The starting design was an antibody Fv directed at a bacterial protein, the NIF system FeS cluster assembly NifU C-terminal domain-containing protein. Residues are numbered sequentially along each chain shown, not by an antibody scheme.

Target: MREKVETVLNKVRPALLADGGNVELVDVEDGVVKVRLTGACGSCPMSTRTLHLGVERVLRQEIPEIKALVAV

Starting design: VH: EVKLVESGGGLVQPGGSLSLSCAASGFPFKYFEMTWVRQPPGKALEWLALIRNEDKGETTEYSASVKGRFTISRDNSQSILYLQMNALRAEDSATYYCTRSPYGLAALFYWGQGTTLTVSS VL: DIQMTQSPASLSVSVGETVTITCRATKNIDDDLAWYQQKQGRSPQLLVYAADHLKDGVPSRFSGSGSGTQFSLRINSLQSEDFGNYYCQHLYDPPYTFGGGTKLEIK

Predicted starting complex, target first:
Amino acid sequence: MREKVETVLNKVRPALLADGGNVELVDVEDGVVKVRLTGACGSCPMSTRTLHLGVERVLRQEIPEIKALVAV
Amino acid sequence: EVKLVESGGGLVQPGGSLSLSCAASGFPFKYFEMTWVRQPPGKALEWLALIRNEDKGETTEYSASVKGRFTISRDNSQSILYLQMNALRAEDSATYYCTRSPYGLAALFYWGQGTTLTVSS
Amino acid sequence: DIQMTQSPASLSVSVGETVTITCRATKNIDDDLAWYQQKQGRSPQLLVYAADHLKDGVPSRFSGSGSGTQFSLRINSLQSEDFGNYYCQHLYDPPYTFGGGTKLEIK
């Protein structure tokens, strides 16, 4: 599962950077994906909450067996 | 800064054709789903069409009101979104908006200023 | 296709009042609903997405609620800049139809 998740996150990272954020994979355990979501700056156009929702929806579309995305 | 600038609106006779374009800048265009929305004068917003990003195969969806008459397309190398409109009717008179969602969401976070089409006999 | 019924069509209210606008979907759309504000002569602006997620920069007097088929946008302590048109939109399956709009006018 970790390798699939990493592949999807690498695909979405250019789009996240464009919207002022980034994502780092921290861990994958029992279908729970843990990530670190960051804004690129304090005045970024999108919150980490918005980016989290977008990343979660894409991950679930690509890897339906994912149970949850958790931001640390 | 994300920018969306529509152009190509004007006056057309019923049955005519017109192509709209939307110049996109400030983001890596090929990664994003793009949407056309229109608004007839004094009326509600109407969702028209979307074209998916490159890694989703650039597949398209249309509202029933324009399916078969309108074609959405994109040029990822030039960052331009298009709307080819054929068999135009009076009810197609509207301001047409180019819109973009964040990756993974469908909500329309970014809007252009719009371009106006008038179809009159 | 999923249809959105938005009500009321118009409201005439005073600054400082609390307003609620509703949308009903013809089938379950989970939380896939957005709200937009459009001021006269301007492009629409997103207020709320995913039913209850406030877009960054939108004042906290706005809030969205609901799931399934029933949704609301609430505006507490209305300000003069809040007058204009409001639209809901479902984002469940294409076509992503809009509601008919609500015109919010100063009394």

VH P28, Y31, F32 and Y103 lay against the target's helical stretch around A15, and VH R100 formed a salt bridge with target D19. VH L105 and VL Y49 covered another helical stretch, from T50 to R57, where VL D31 and D32 paired with the arginine. CDR-H3 and CDR-L2 met the target loop around M46.

All structures and changes in binding described here were computed, not measured. Each mutant was made from, and compared with, the best design so far, called the parent.

## Mutant 1: VH P102E and F109D

VH P102 and F109 both rested on target M46, and F109 also reached T50. With both made acidic, predicted binding suffered, and the parent was kept. The mutant could not be placed reliably on the target. Charged groups are costly to strip of water, which may have made them poor neighbours for a methionine.

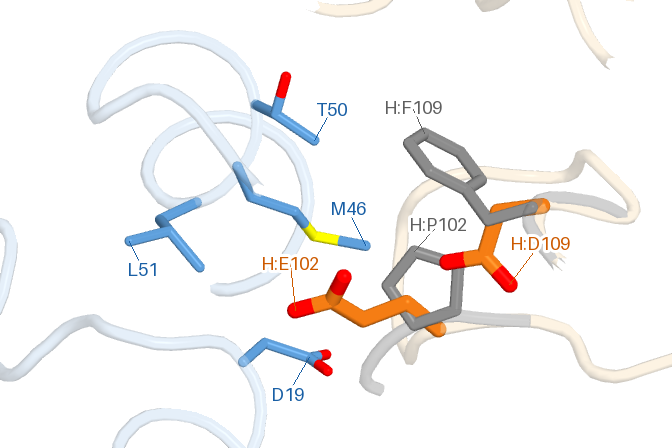
VH P102E and F109D overlaid on the parent's pose near target D19, M46 and T50, with old side chains gray, new ones orange and target residues blue. The close-ups each come from a single predicted structure, whose polar contacts are dashed; some don't hold up in repeat predictions, and the text doesn't count them.

## Mutant 2: VH F32W and G104D

VH F32 lay against target A15 and A18, while G104 grazed G54, R57 and V58. Enlarging both left the Fv a weaker predicted binder, and neither mutation was kept. No dependable structure emerged, so crowding at either site was only a possible explanation.

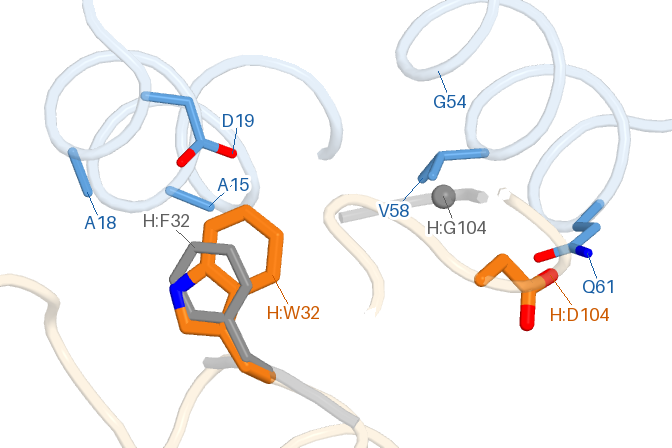
VH F32W and G104D overlaid on the parent's pose near target A15, A18, G54 and V58.

## Mutant 3: VH F32T

Here the ring facing target A15 and A18 was exchanged for a small, polar threonine. Predicted affinity worsened, and the parent stood. The binding position was uncertain, but this single mutation suggested that the alanines favored a broader nonpolar cover.

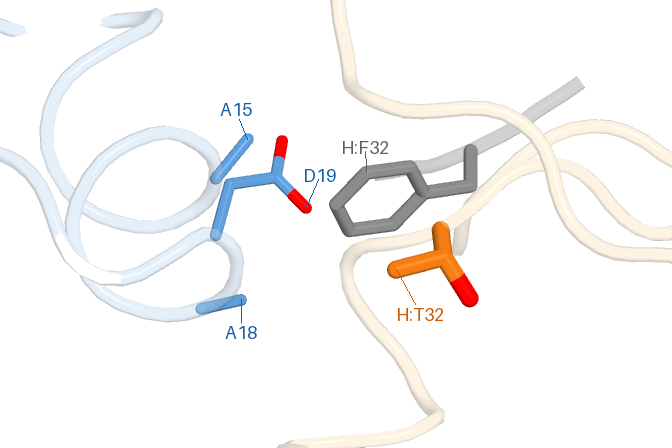
VH F32T beside target A15, A18 and D19.

## Mutant 4: VH L105A and F109D

VH L105 sat on target L53, G54 and R57, and VH F109 on M46 and T50. The double mutant was predicted to lose affinity and was set aside. Its contacts could not be assigned. Both mutations removed nonpolar surface, so either could have been responsible.

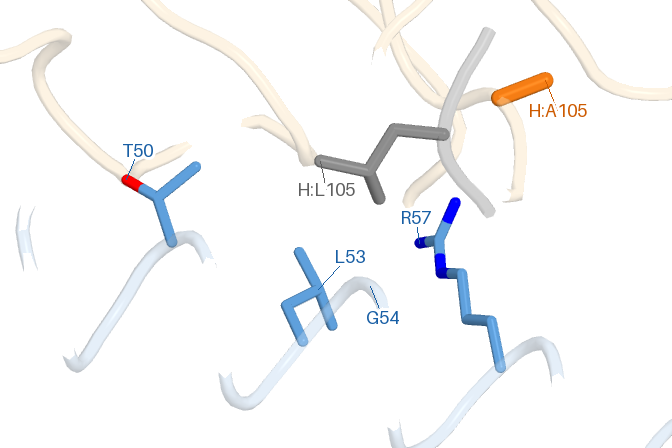
VH L105A overlaid on the parent's pose near target L53, G54 and R57.

## Mutant 5: VH F32L and R100A

These mutations replaced the ring on target A15 and A18 and the arginine paired with target D19. Judged against the parent, they diminished predicted binding and were dropped. There was no trustworthy complex to inspect. Alanine cannot form the salt bridge, a plausible cost, but the lost ring may also have mattered.

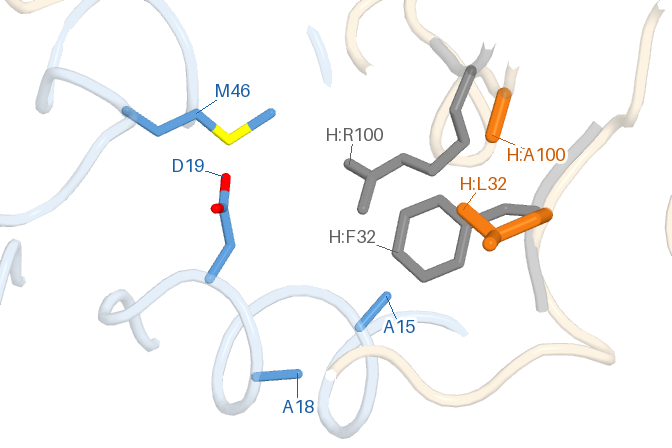
VH F32L and R100A with target A15, A18, D19 and M46.

## Mutant 6: VL D56Q

VL D56 touched target M46 and S47 and hydrogen-bonded to the S47 backbone. Glutamine gave about the same predicted affinity, so the parent stayed. It bonded instead to the backbone of target C41 and G42, while VL Y49 gained a bond to the T50 backbone. The two arrangements were apparently of similar worth.

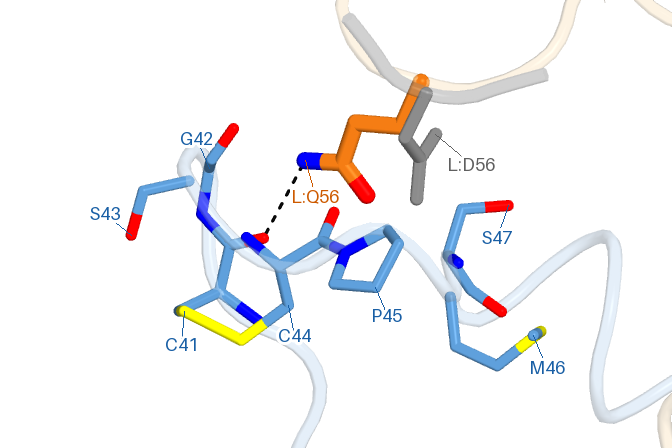
VL D56Q beside the target loop from C41 to S47.

## Mutant 7: VH P102I and Y110F

VH P102 and Y110 both leaned on target M46. With isoleucine and phenylalanine in their places, predicted binding improved, and this mutant became the parent.

VH I102 contacted target P45 as well as M46, and F110 lay against P45. VL H53 reached target L53, while VH F109 let go of M46 and T50. Nonpolar coverage of the target proline may have helped, though neither mutation was tested alone.

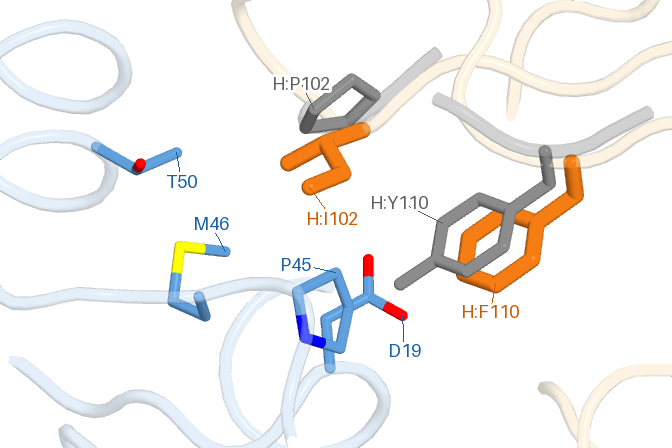
VH P102I and Y110F with target P45, M46 and T50.

## Mutant 8: VH I102L and L105F

VH I102 covered target P45 and M46, and L105 covered L53, G54 and R57. The two swaps left the Fv about as good a predicted binder, and the parent was retained. VH L102 added contact with target D19 and F105 with T50, but VL Y49 lost L53. Both sites seemed to tolerate another hydrophobic shape without profiting from its reach.

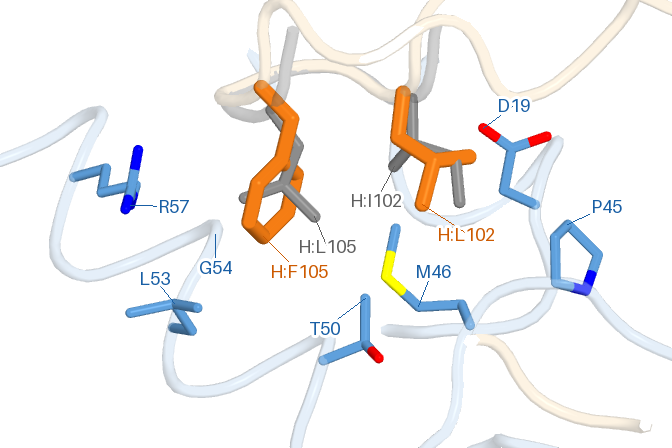
VH I102L and L105F with target D19, P45, M46, T50, L53 and R57.

## Mutant 9: VH R100L and VL Y49F

VH R100 paired with target D19, while VL Y49 hydrogen-bonded to T50 and rested on T50 and L53. Predicted affinity worsened sharply, and the pair was discarded. No reliable placement was found. Each mutation removed a polar group, but the echo of mutant 5 cast suspicion on the lost salt bridge, without proving the case.

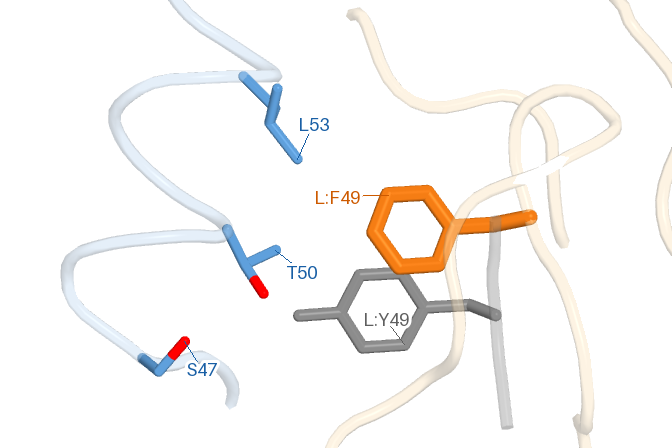
VL Y49F near target S47, T50 and L53.

## Mutant 10: VH D55N and VL D32G

VH D55 only brushed target K11, whereas VL D32 formed a salt bridge with R57. The mutant was predicted to roughly keep the affinity of the parent, which remained in place. VH N55 still brushed K11, and VL G32 made no lasting contact. This salt bridge seemed dispensable, perhaps because water could satisfy the charges about as well.

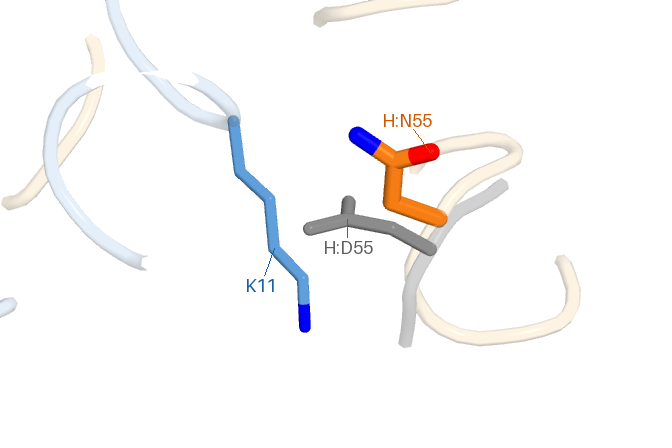
VH D55N beside target K11.

## Mutant 11: VH F32W and VL A50G

In this parent, VH F32 contacted target A15, A18 and D19, and VL A50 skimmed L53 and R57. By comparison with it, the mutant showed greatly diminished predicted binding and was not kept. Its position on the target was unresolved. Tryptophan had now featured in two losses and may have been too bulky, although a second mutation accompanied it each time.

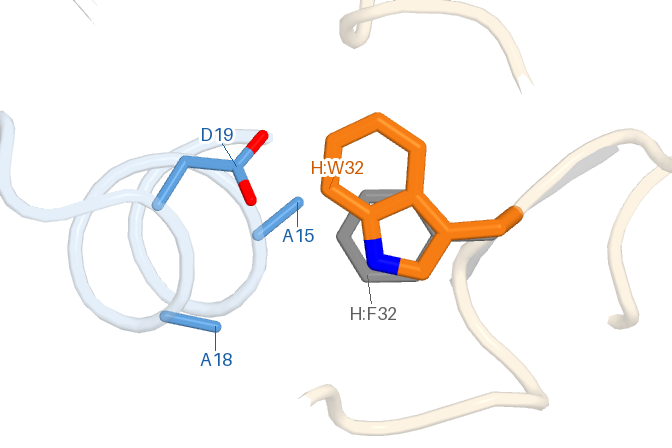
VH F32W facing target A15, A18 and D19.

## Mutant 12: VH F109Y and VL D56Q

VH F109 now made only glancing contact with target P45, as did VL D56 with C44 through S47. The pair of mutations gave a predicted affinity gain and was carried forward.

VH Y109 settled against target P45, VL Q56 hydrogen-bonded to the G42 backbone, and VH I102 gained contact with T50. A closer hold on the loop was the likely benefit. VL D56Q alone had been neutral in an earlier parent, so the gain could have come from the tyrosine, the combination or the changed surroundings.

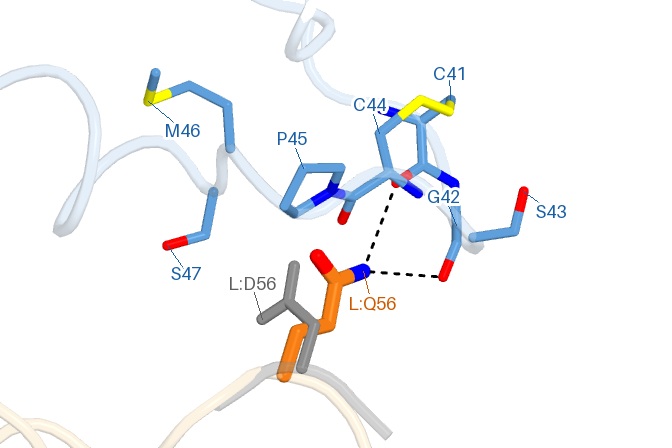
VL D56Q along target residues C41 to S47, including G42 and P45.

## Mutant 13: VH Y109D and VL Q56D

Aspartates replaced the tyrosine on target P45 and the glutamine bonded to G42. Predicted binding suffered badly, so the parent stood. The complex could not be modelled with confidence. Earlier parents had tolerated VL D56, whereas every mutant with VH D109 lost ground. That suggested a charge was unwelcome beside the nonpolar part of the loop, although VH D109 was never tested alone.

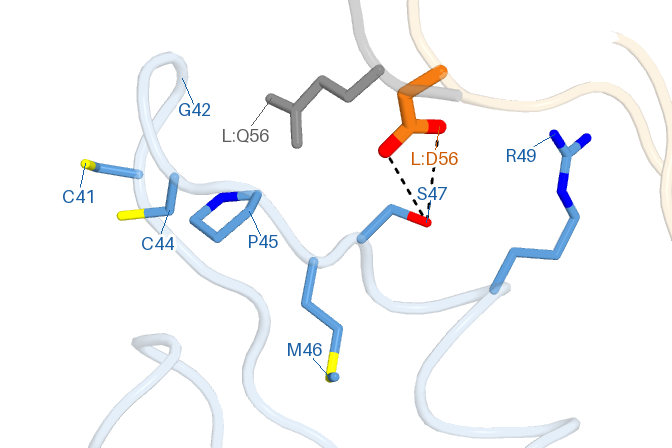
VL Q56D near target G42, P45, S47 and R49.

## Mutant 14: VH Y103A

VH Y103 lay against target V12, A15 and V58, and its backbone hydrogen-bonded to D19. Trimming it to alanine left the Fv a far stronger predicted binder, and this became the parent.

VH A103 kept the backbone bond and nestled against target A15, L16 and D19. The backbone of VH G104 gained a hydrogen bond to R57, VL D52 formed a salt bridge with R49, and VL H53 traded its L53 contact for a bond to S47. Changes so widespread suggested that the bulky ring, despite its own contacts, had kept the Fv from seating closely.

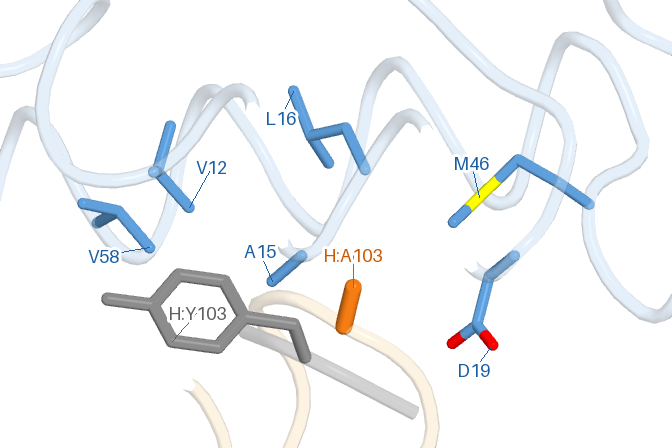
VH Y103A among target V12, A15, L16, D19 and V58.

## Mutant 15: VH Y109L and VL Y49L

VH Y109 rested on target P45, and VL Y49 both touched and hydrogen-bonded to T50. With leucine at both sites, predicted affinity improved, and the pair was adopted. VH L109 stayed on P45, while VL L49 only grazed T50 and L53. These contacts did not explain the gain, but the tyrosine's hydrogen bond was evidently not essential here.

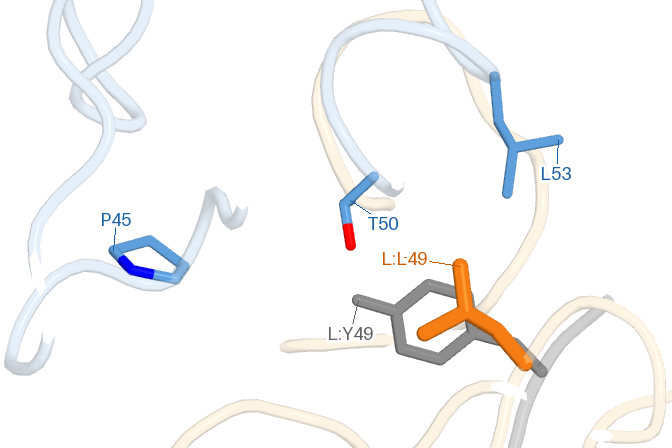
VL Y49L with target P45, T50 and L53.

## Mutant 16: VH L105P

VH L105 still sat on target L53, G54 and R57. The proline mutant was predicted to lose a great deal of affinity and was not kept.

VH P105 made only faint contact with target R57, V58 and Q61. VH A103 lost its packing and backbone bond with D19, and G104 its bond to R57. A salt bridge from VL D32 to R57 and contacts from VL L49 and A50 to L53 did not compensate. Proline restricts the backbone, so it probably distorted CDR-H3 as well as removing the leucine's packing.

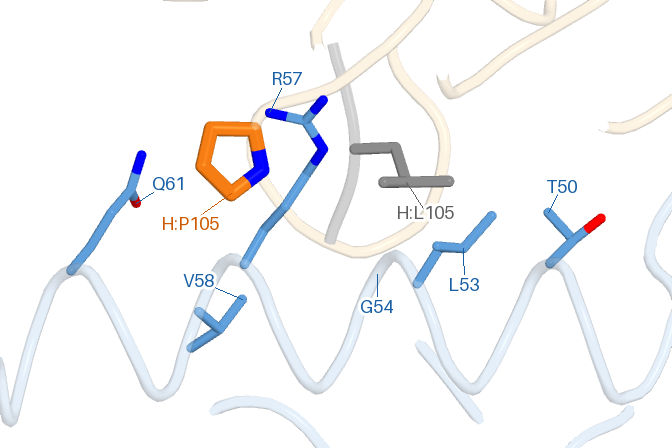
VH L105P near target L53, G54, R57, V58 and Q61.

## The resulting design

The best design was mutant 15, predicted with a confident interface to bind far better than the start. It carried VH P102I, Y103A, F109L and Y110F, with VL Y49L and D56Q.

Final design: VH: EVKLVESGGGLVQPGGSLSLSCAASGFPFKYFEMTWVRQPPGKALEWLALIRNEDKGETTEYSASVKGRFTISRDNSQSILYLQMNALRAEDSATYYCTRSIAGLAALLFWGQGTTLTVSS VL: DIQMTQSPASLSVSVGETVTITCRATKNIDDDLAWYQQKQGRSPQLLVLAADHLKQGVPSRFSGSGSGTQFSLRINSLQSEDFGNYYCQHLYDPPYTFGGGTKLEIK

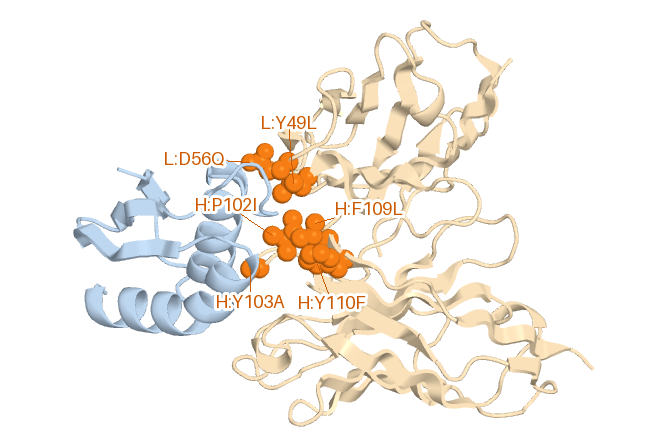
The whole final complex, with the target pale blue, the binder pale orange and side chains that differ from the start as orange spheres.

## What the target wanted

Along the target helix bearing A15, A18 and D19, the predictions favored phenylalanine at VH 32, arginine at VH 100 for the salt bridge, and a small side chain at VH 103, the clearest single gain. Against target L53, G54 and R57, they favored a sizeable hydrophobic residue at VH 105, in a CDR-H3 whose backbone could bond to both D19 and R57.

Around target P45 and T50, they favored nonpolar residues at VH 102, 109 and 110, with leucine at VL 49 and glutamine at VL 56 nearby, though these gains all came in pairs. VL D52 and H53 supplied polar contacts to target R49, S47 and T50.

The predictions argued against threonine at VH 32, tyrosine at VH 103 and proline at VH 105. Less certainly, because the mutations were paired, they also disfavored tryptophan at VH 32, loss of VH R100, and acidic side chains at VH 102, 104 or 109.